The target is a bacterial protein annotated as a glyoxalase. Its binding site is a mostly helical surface, with some loop residues, that mixes hydrophobic side chains with histidines and glutamates.

Target sequence: MSYDMMVFDPAVAPRDAAAFLEWYDAQTEWSEKHEYDDPAVSVPALQAWFAAIVEHFPPMNGPLADDEDDRPEVTDYSVGQHVIYASFADSVAENAHGLVQVLANAHQVGFFDASGDGAIVFPDGTVVVPE

The binder is an antibody Fv, and it starts as: VH: EVQLVQSGAEVKKPGESLKISCKGSGYTFTDYAMGWVRQMPGKGLEWMGDILPVISRSYYSEKFKVQVTISADKSISTAYLQWSSLKASDTAMYYCARIPLTQGYIIDYWGQGTLVTVSS VL: DIVMTQTPLSLSVTPGQPASISCRSSQSIESNYGIISLHWYLQKPGQSPQLLIYEVSNRYEGVPDRFSGSGSGTDFTLKISRVEAEDVGVYYCMQYRRGKRTFGQGTKVEIK

The predicted pose of the binder on its target:
């Protein structure tokens, strides 16, 4: 069981709720021509966000992964050019939820609460809630 | 304006407990980490540990891991450094330090320091 | 733990002359993404420390351009092109890696 959240490039993400969800579905088809385990493919702000979050929630795969690390903080990241999708263990989800948002604001990237209330938060303070 | 205001100087005896505080104001407390740095008389700076209040998680230097407890109370924007049993070697100046989560985790503001004197 | 070693531990400098401080790490502090969290602080007499240089070479706001930082791998340098009386104090390098920090021992800079 996991709690899923996504950070995203606010320059390309739609601000309309329905358009955002269509864009989200397209992004999460993982059709970019690269491995989804290395933030080098991401825009600079997402790279900075990733470097910060992995100090607290280490990656399950990619160049920073430690195959012998079985702590619940070890997190499954799917890393695209304009999004990073993270699946957190339920036992750490509350802490992850807080930190993902604090770091998203610090690094000026968007936040999407995929497993929560579906809030879409842009770094300018705009909040969009589908439904 | 950003301020880190630490509790006042302490004079203690070996074996006593102590909890010193650092109150942050002028910013959103949970957007930052807070560190503690020791400076023994005439000596250099030593990192003791950081707390990240948003997740209530502390990170310790191996040297200090079993000697002190670092905690925070988000509701009053205050971080704490605590000993259960002081030693004479704990005599030092203690600084709190605000840590933005960018720019390589710099320390951008320092408290004024709390002088702790432990003598028999 | 990563050990940071500063040399020299003390400098006595004629005003207007350059100064150079070395900081060496016991292992690489570069992240897999090329970020080096190596910072320089100055503690003036009787004061709390203050940030001078962050991430090897970036001057913090308000820091004079006579201060510069450089380095790579395990070797880092802080330079002061012309030392002034207000530059007196103890200079520390500090690294951050994987949730942990380490200061160098400090370099005391005095005016002759």
């Amino acid at each position: 069981m996991s709690y899923d959240m996504m950070v995203f490039d606010p320059a390309v993400a739609p601000r309309d709720a329905a358009a955002f969800l269509e864009w989200y579905d397209a992004q999460t088809e993982w059709s970019e021509k690269h491995e989804y385990d290395d933030p080098a493919v991401s825009v600079p702000a997402l790279q900075a966000w990733f470097a910060a979050i992995v100090e607290h929630f280490p990656p399950m795969n990619g160049p920073l992964a430690d195959d012998e690390d079985d702590r619940p903080e070890v997190t499954d990241y799917s890393v695209g050019q304009h999004v990073i999708y993270a699946s957190f263990a339920d036992s750490v989800a509350e802490n992850a939820h807080g930190l993902v948002q604090v770091l998203a604001n610090a690094h000026q990237v968007g936040f999407f609460d995929a497993s929560g209330d579906g809030a879409i938060v842009f770094p300018d303070g705009t909040v969009v809630v589908p439904e | 304006e950003v301020q880190l205001v630490q509790s006042g100087a302490e004079v203690k005896k070996p074996g006593e407990s102590l909890k010193i505080s650092c109150k942050g104001s002028g910013y959103t407390f949970t957007d930052y980490a807070m560190g503690w740095v020791r400076q023994m008389p005439g000596k250099g700076l030593e990192w003791m540990g950081d707390i990240l209040p948003v997740i209530s998680r502390s990170y310790y230097s191996e040297k200090f891991k079993v000697q002190v407890t670092i905690s925070a109370d988000k509701s009053i924007s205050t971080a704490y450094l605590q000993w259960s049993s002081l030693k004479a070697s704990d005599t030092a100046m203690y600084y709190c330090a605000r840590i933005p989560l960018t720019q390589g985790y710099i320390i951008d503001y320092w408290g004024q320091g709390t002088l702790v004197t432990v003598s028999s | 733990d990563i050990v940071m070693t500063q040399t020299p531990l003390s400098l006595s400098v004629t005003p207007g002359q350059p100064a150079s401080i070395s900081c060496r790490s016991s292992q690489s502090i570069e992240s897999n993404y090329g970020i080096i969290s190596l910072h320089w602080y100055l503690q003036k007499p009787g004061q709390s420390p203050q940030l001078l240089i962050y991430e090897v070479s970036n001057r913090y706001e308000g820091v004079p351009d006579r201060f510069s930082g450089s380095g790579s791998g395990t070797d880092f340098t802080l330079k002061i092109s012309r030392v002034e009386a207000e530059d007196v104090g103890v200079y520390y390098c500090m690294q951050y890696r994987r949730g942990k920090r380490t200061f160098g021992q400090g370099t005391k800079v005095e005016i002759k």

Residues are numbered sequentially along each chain, not by an antibody scheme. Every structure here is modeled, and every verdict on binding is a prediction drawn from that model, not a measurement. Each round makes a substitution in the baseline, the best design so far.

We begin with heavy-chain L52Q, in CDR-H2, where the leucine rests against the target's His56 and Leu99. Predicted binding is far weaker. The variant has no reliable placement on the target, possibly because a polar amide is a poor partner for the surface that leucine covers.

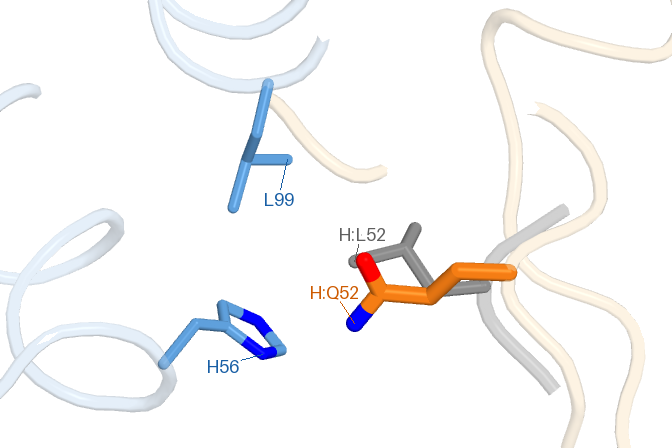
Heavy-chain L52Q overlaid on the baseline pose, with the old side chain in gray, the new one in orange and the target's His56 and Leu99 in blue. Dashes in these pictures mark polar contacts in a single prediction; some don't hold up in repeat predictions, and the text doesn't count them.

In the same loop, heavy-chain V54T changes a valine that sits against the target's Gly98, Leu99 and Val102. It ranks far lower, with no dependable pose. Threonine is nearly the same shape as valine, so the likely problem is bringing a hydroxyl onto a hydrophobic stretch of helix.

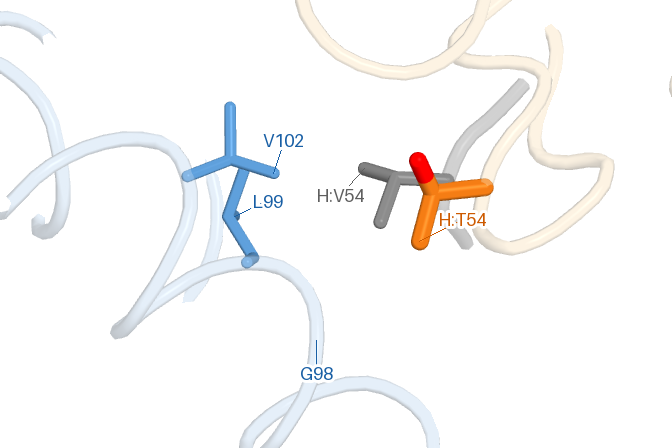
Heavy-chain V54T overlaid on the baseline pose, with the target's Gly98, Leu99 and Val102.

Heavy-chain Y105F removes the hydroxyl from a CDR-H3 tyrosine that only grazes the target's Ala52 and His56. The calculation strongly disfavors it, and the binding pose becomes uncertain. The hydroxyl seems to matter, although such faint contacts do not reveal why.

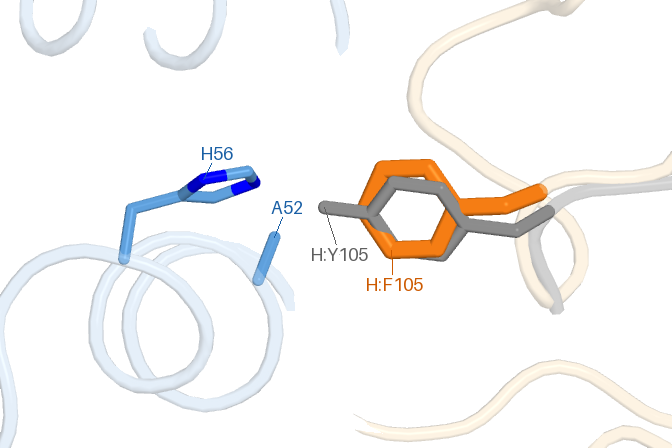
Heavy-chain Y105F beside the target's Ala52 and His56.

Light-chain R98Y replaces a CDR-L3 arginine that brushes the target's Glu55. This is predicted to impair binding severely, and no clear pose emerges. Losing a positive charge near the glutamate may contribute, as may the bulk of the ring.

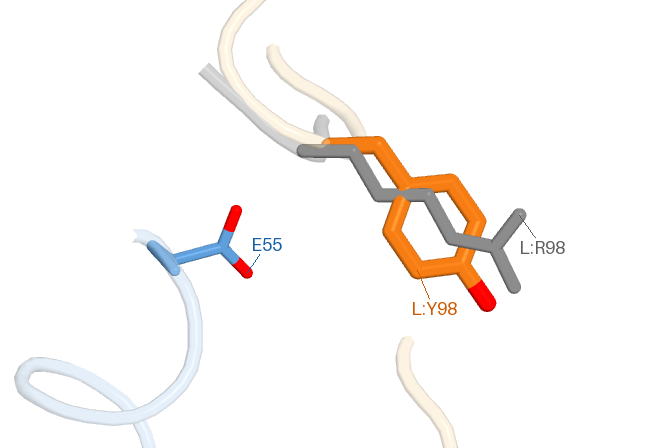
Light-chain R98Y overlaid on the baseline pose, with the target's Glu55.

In CDR-L2, light-chain Y60F alters a tyrosine that has no lasting contact with the target. The variant ranks far lower and cannot be placed with confidence. The interface contacts do not explain this result.

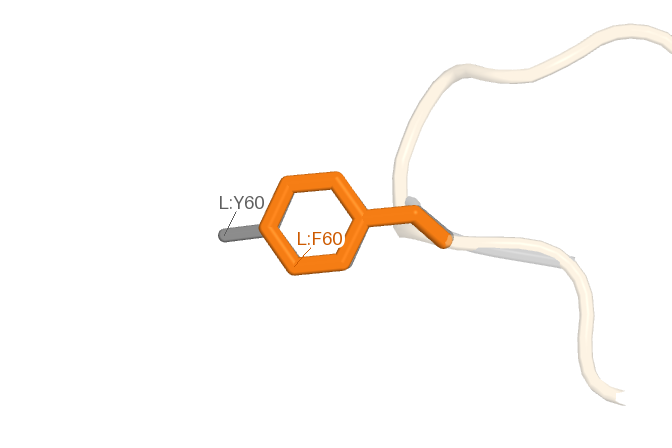
Light-chain Y60F overlaid on the baseline pose, with no target residue close enough to draw.

Heavy-chain R57H exchanges the CDR-H2 arginine that forms a salt bridge with the target's Glu73. Predicted binding is much weaker, and the pose is unreliable. Histidine is shorter and mostly uncharged at neutral pH, so it probably cannot maintain that pairing.

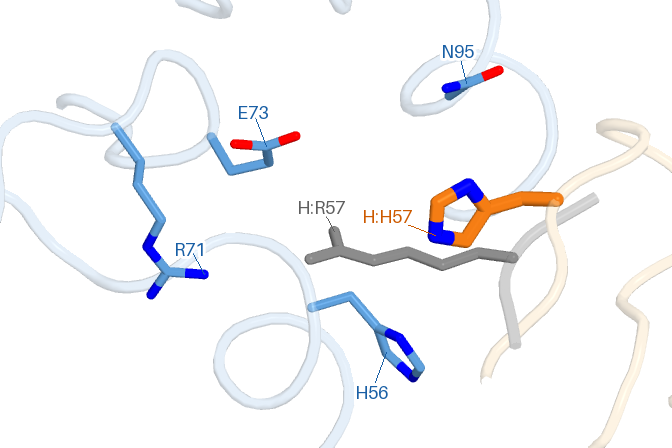
Heavy-chain R57H with the target's His56, Arg71, Glu73 and Asn95.

Light-chain Y96R replaces a CDR-L3 tyrosine that just reaches the target's Glu55. It ranks far higher and becomes the baseline. Arg96 forms a salt bridge with that glutamate, while the backbone hydrogen bond from light-chain Gly99 to the same residue disappears. A long, positively charged side chain suits a carboxylate, and the new pairing appears to outweigh the lost bond.

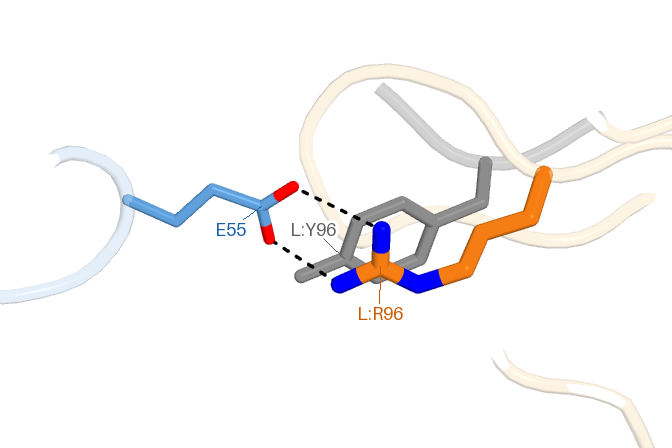
Light-chain Y96R beside the target's Glu55.

On this baseline, heavy-chain Y105L changes the CDR-H3 tyrosine, which now lightly touches the target's Ala52 and Glu55. The substitution is strongly disfavored and leaves no trustworthy pose. Together with the phenylalanine result, this suggests that hydrophobic bulk alone is not enough here.

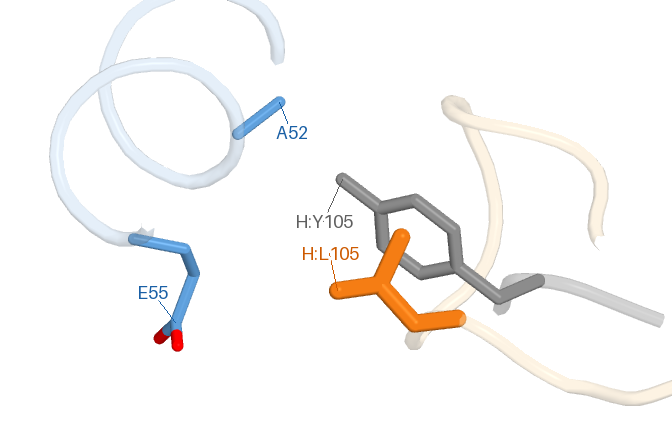
Heavy-chain Y105L beside the target's Ala52 and Glu55.

Light-chain R98K swaps one positive side chain for another, at a position that now has no steady hold on the target. Predicted binding is stronger, and Lys98 joins Arg96 in the baseline. The lysine makes no lasting contact either, so the contacts leave the gain unexplained. Unlike the tyrosine tried earlier, it preserves the loop's charge.

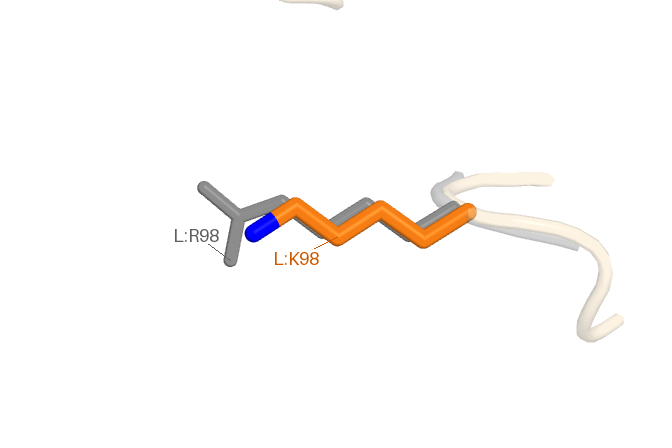
Light-chain R98K, with no target residue close enough to draw.

Heavy-chain V54I adds a carbon to the valine lying against the target's Gly98, Leu99 and Val102. The ranking is essentially unchanged, so valine stays. Isoleucine keeps the contacts with Gly98 and Val102 but loses the one with Leu99. Set beside threonine, it suggests that this position tolerates extra size more readily than polarity.

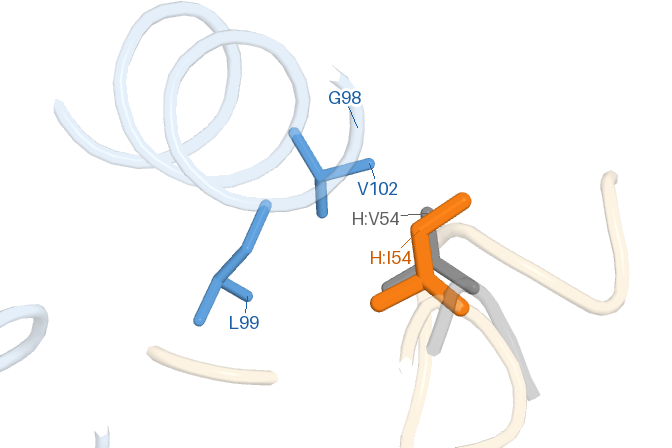
Heavy-chain V54I with the target's Gly98, Leu99 and Val102.

Heavy-chain Y105H puts a smaller, polar ring in place of the tyrosine skimming the target's Ala52 and Glu55. It ranks lower. Histidine retains only a faint touch on Glu55, and elsewhere light-chain Tyr33 loses its packing against the target's Val54. Position 105 may therefore influence how neighboring loops sit.

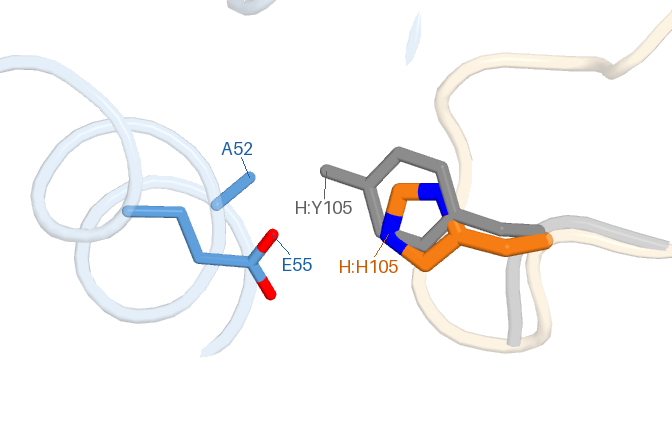
Heavy-chain Y105H beside the target's Ala52 and Glu55.

Light-chain G99T adds a side chain where a CDR-L3 glycine makes only glancing contact with the target's Glu55. The calculation favors it, and it is carried forward. Thr99 packs against the glutamate, plausibly filling space beside the salt bridge made by light-chain Arg96.

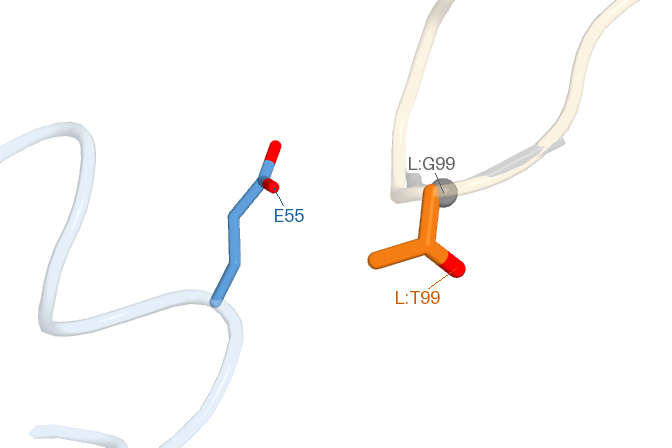
Light-chain G99T beside the target's Glu55.

In CDR-H3, heavy-chain L101N replaces a leucine that leans on the target's Leu103 and hydrogen-bonds through its backbone to the target's His107. Predicted binding is far weaker, with no convincing pose. Asparagine could in principle make the same backbone bond, which points to lost hydrophobic packing as the likelier cause.

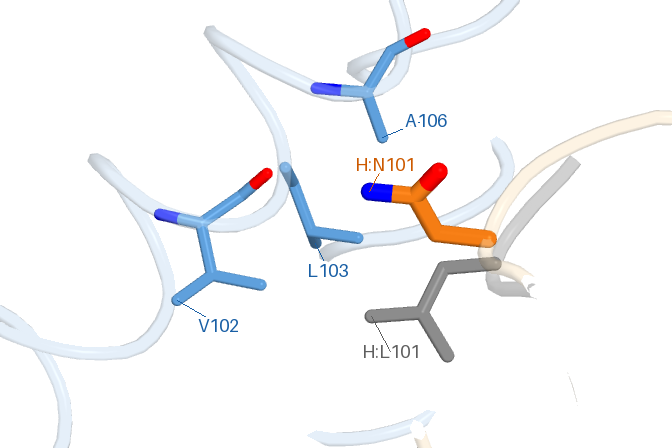
Heavy-chain L101N overlaid on the baseline pose, with the target's Val102, Leu103 and Ala106.

Light-chain R96A trims the arginine paired with the target's Glu55 down to a methyl group. The variant ranks far lower, and its placement is uncertain. Alanine cannot form the salt bridge, and neither can the original tyrosine, which supports the idea that charge pairing is this position's main contribution.

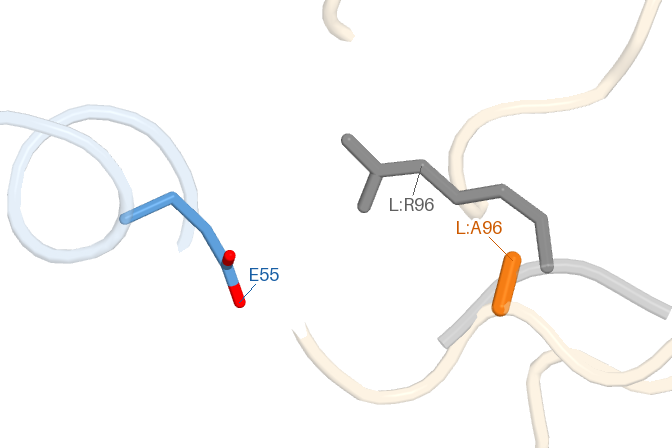
Light-chain R96A beside the target's Glu55.

Heavy-chain Y105L returns, this time with light-chain Lys98 and Thr99 in place and the tyrosine still grazing the target's Ala52 and Glu55. It is again predicted to impair binding greatly. In this round there is a pose to inspect, and the leucine only brushes Glu55. So small a change in contacts does not account for so large a drop.

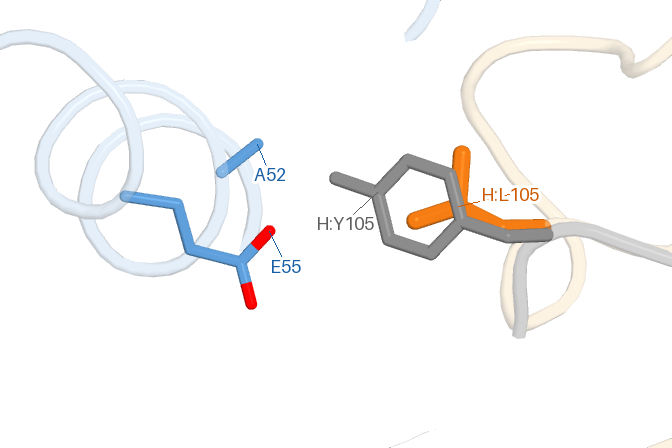
Heavy-chain Y105L with the target's Ala52 and Glu55.

Light-chain R97Y changes a CDR-L3 arginine that makes no persistent contact with the target. Predicted binding stays about the same, and the baseline keeps its arginine. Tyrosine does not engage the target either, so this position seems to contribute little directly.

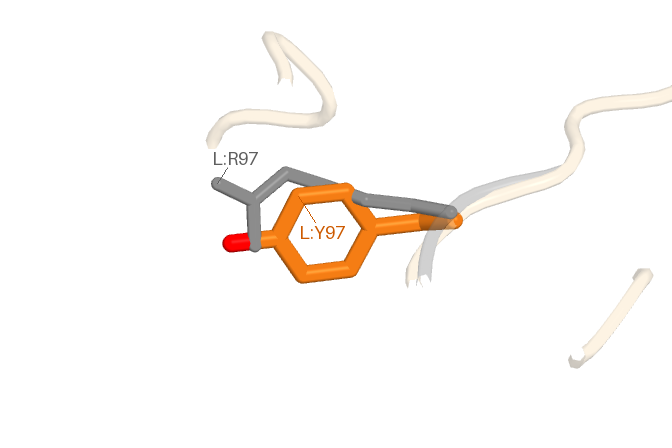
Light-chain R97Y, with no target residue close enough to draw.

In CDR-H1, heavy-chain A33K puts a long, charged side chain in place of an alanine with no stable target contact. The calculation strongly disfavors it and yields no reliable pose. Lysine may crowd the surrounding loops, though the contacts cannot confirm this.

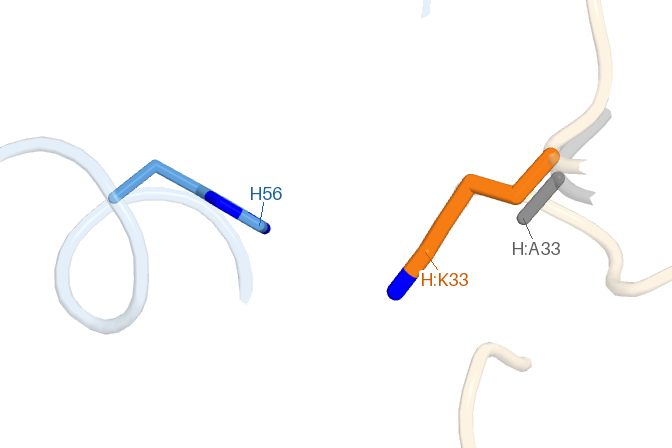
Heavy-chain A33K overlaid on the baseline pose, with the target's His56.

The best design overall carries light-chain Y96R/R98K/G99T and an unchanged heavy chain. It ranks far higher than the start, and its interface is predicted with confidence.

Its sequence is: VH: EVQLVQSGAEVKKPGESLKISCKGSGYTFTDYAMGWVRQMPGKGLEWMGDILPVISRSYYSEKFKVQVTISADKSISTAYLQWSSLKASDTAMYYCARIPLTQGYIIDYWGQGTLVTVSS VL: DIVMTQTPLSLSVTPGQPASISCRSSQSIESNYGIISLHWYLQKPGQSPQLLIYEVSNRYEGVPDRFSGSGSGTDFTLKISRVEAEDVGVYYCMQRRKTKRTFGQGTKVEIK

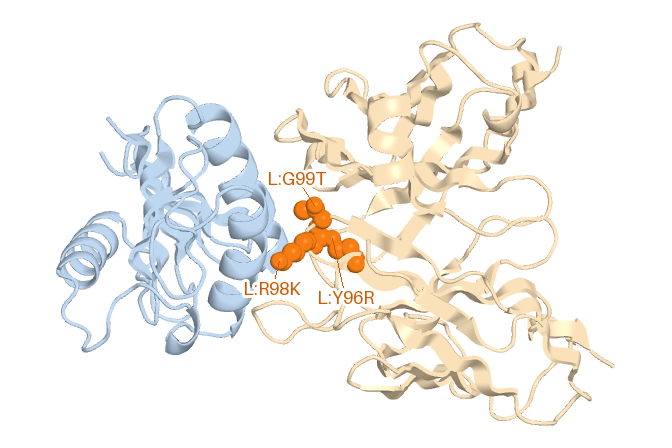
The whole final complex, with the target in pale blue, the binder in pale orange and the side chains of light-chain Y96R/R98K/G99T as orange spheres.

So what does this target want from a binder? The predictions favor hydrophobic packing along its helices. Heavy-chain Leu52, Val54 and Ile55 gather around the target's Leu99, while heavy-chain Leu101 and Thr102 cover its Leu103, Ala106 and His107. Heavy-chain Tyr59 both packs against and hydrogen-bonds to the target's His56. Light-chain Tyr33 spreads across the target's Pro39, Phe50, Ala51, Val54 and Leu64, with light-chain Asn32 also meeting that leucine.

At the target's Glu55, the predictions favor an arginine at light-chain position 96 for the salt bridge and a threonine at 99 for packing. They also prefer lysine at light-chain 98 and tyrosine at both light-chain 60 and heavy-chain 105, despite little or no direct contact. Arginine is preferred over histidine at heavy-chain 57, although its starting salt bridge with the target's Glu73 is not among the final contacts.

The changes to avoid are polar side chains at heavy-chain 52, 54 and 101, loss of the charge at light-chain 96, tyrosine at light-chain 98 and lysine at heavy-chain 33. In these models, a residue that hardly touches the target is not necessarily free to change.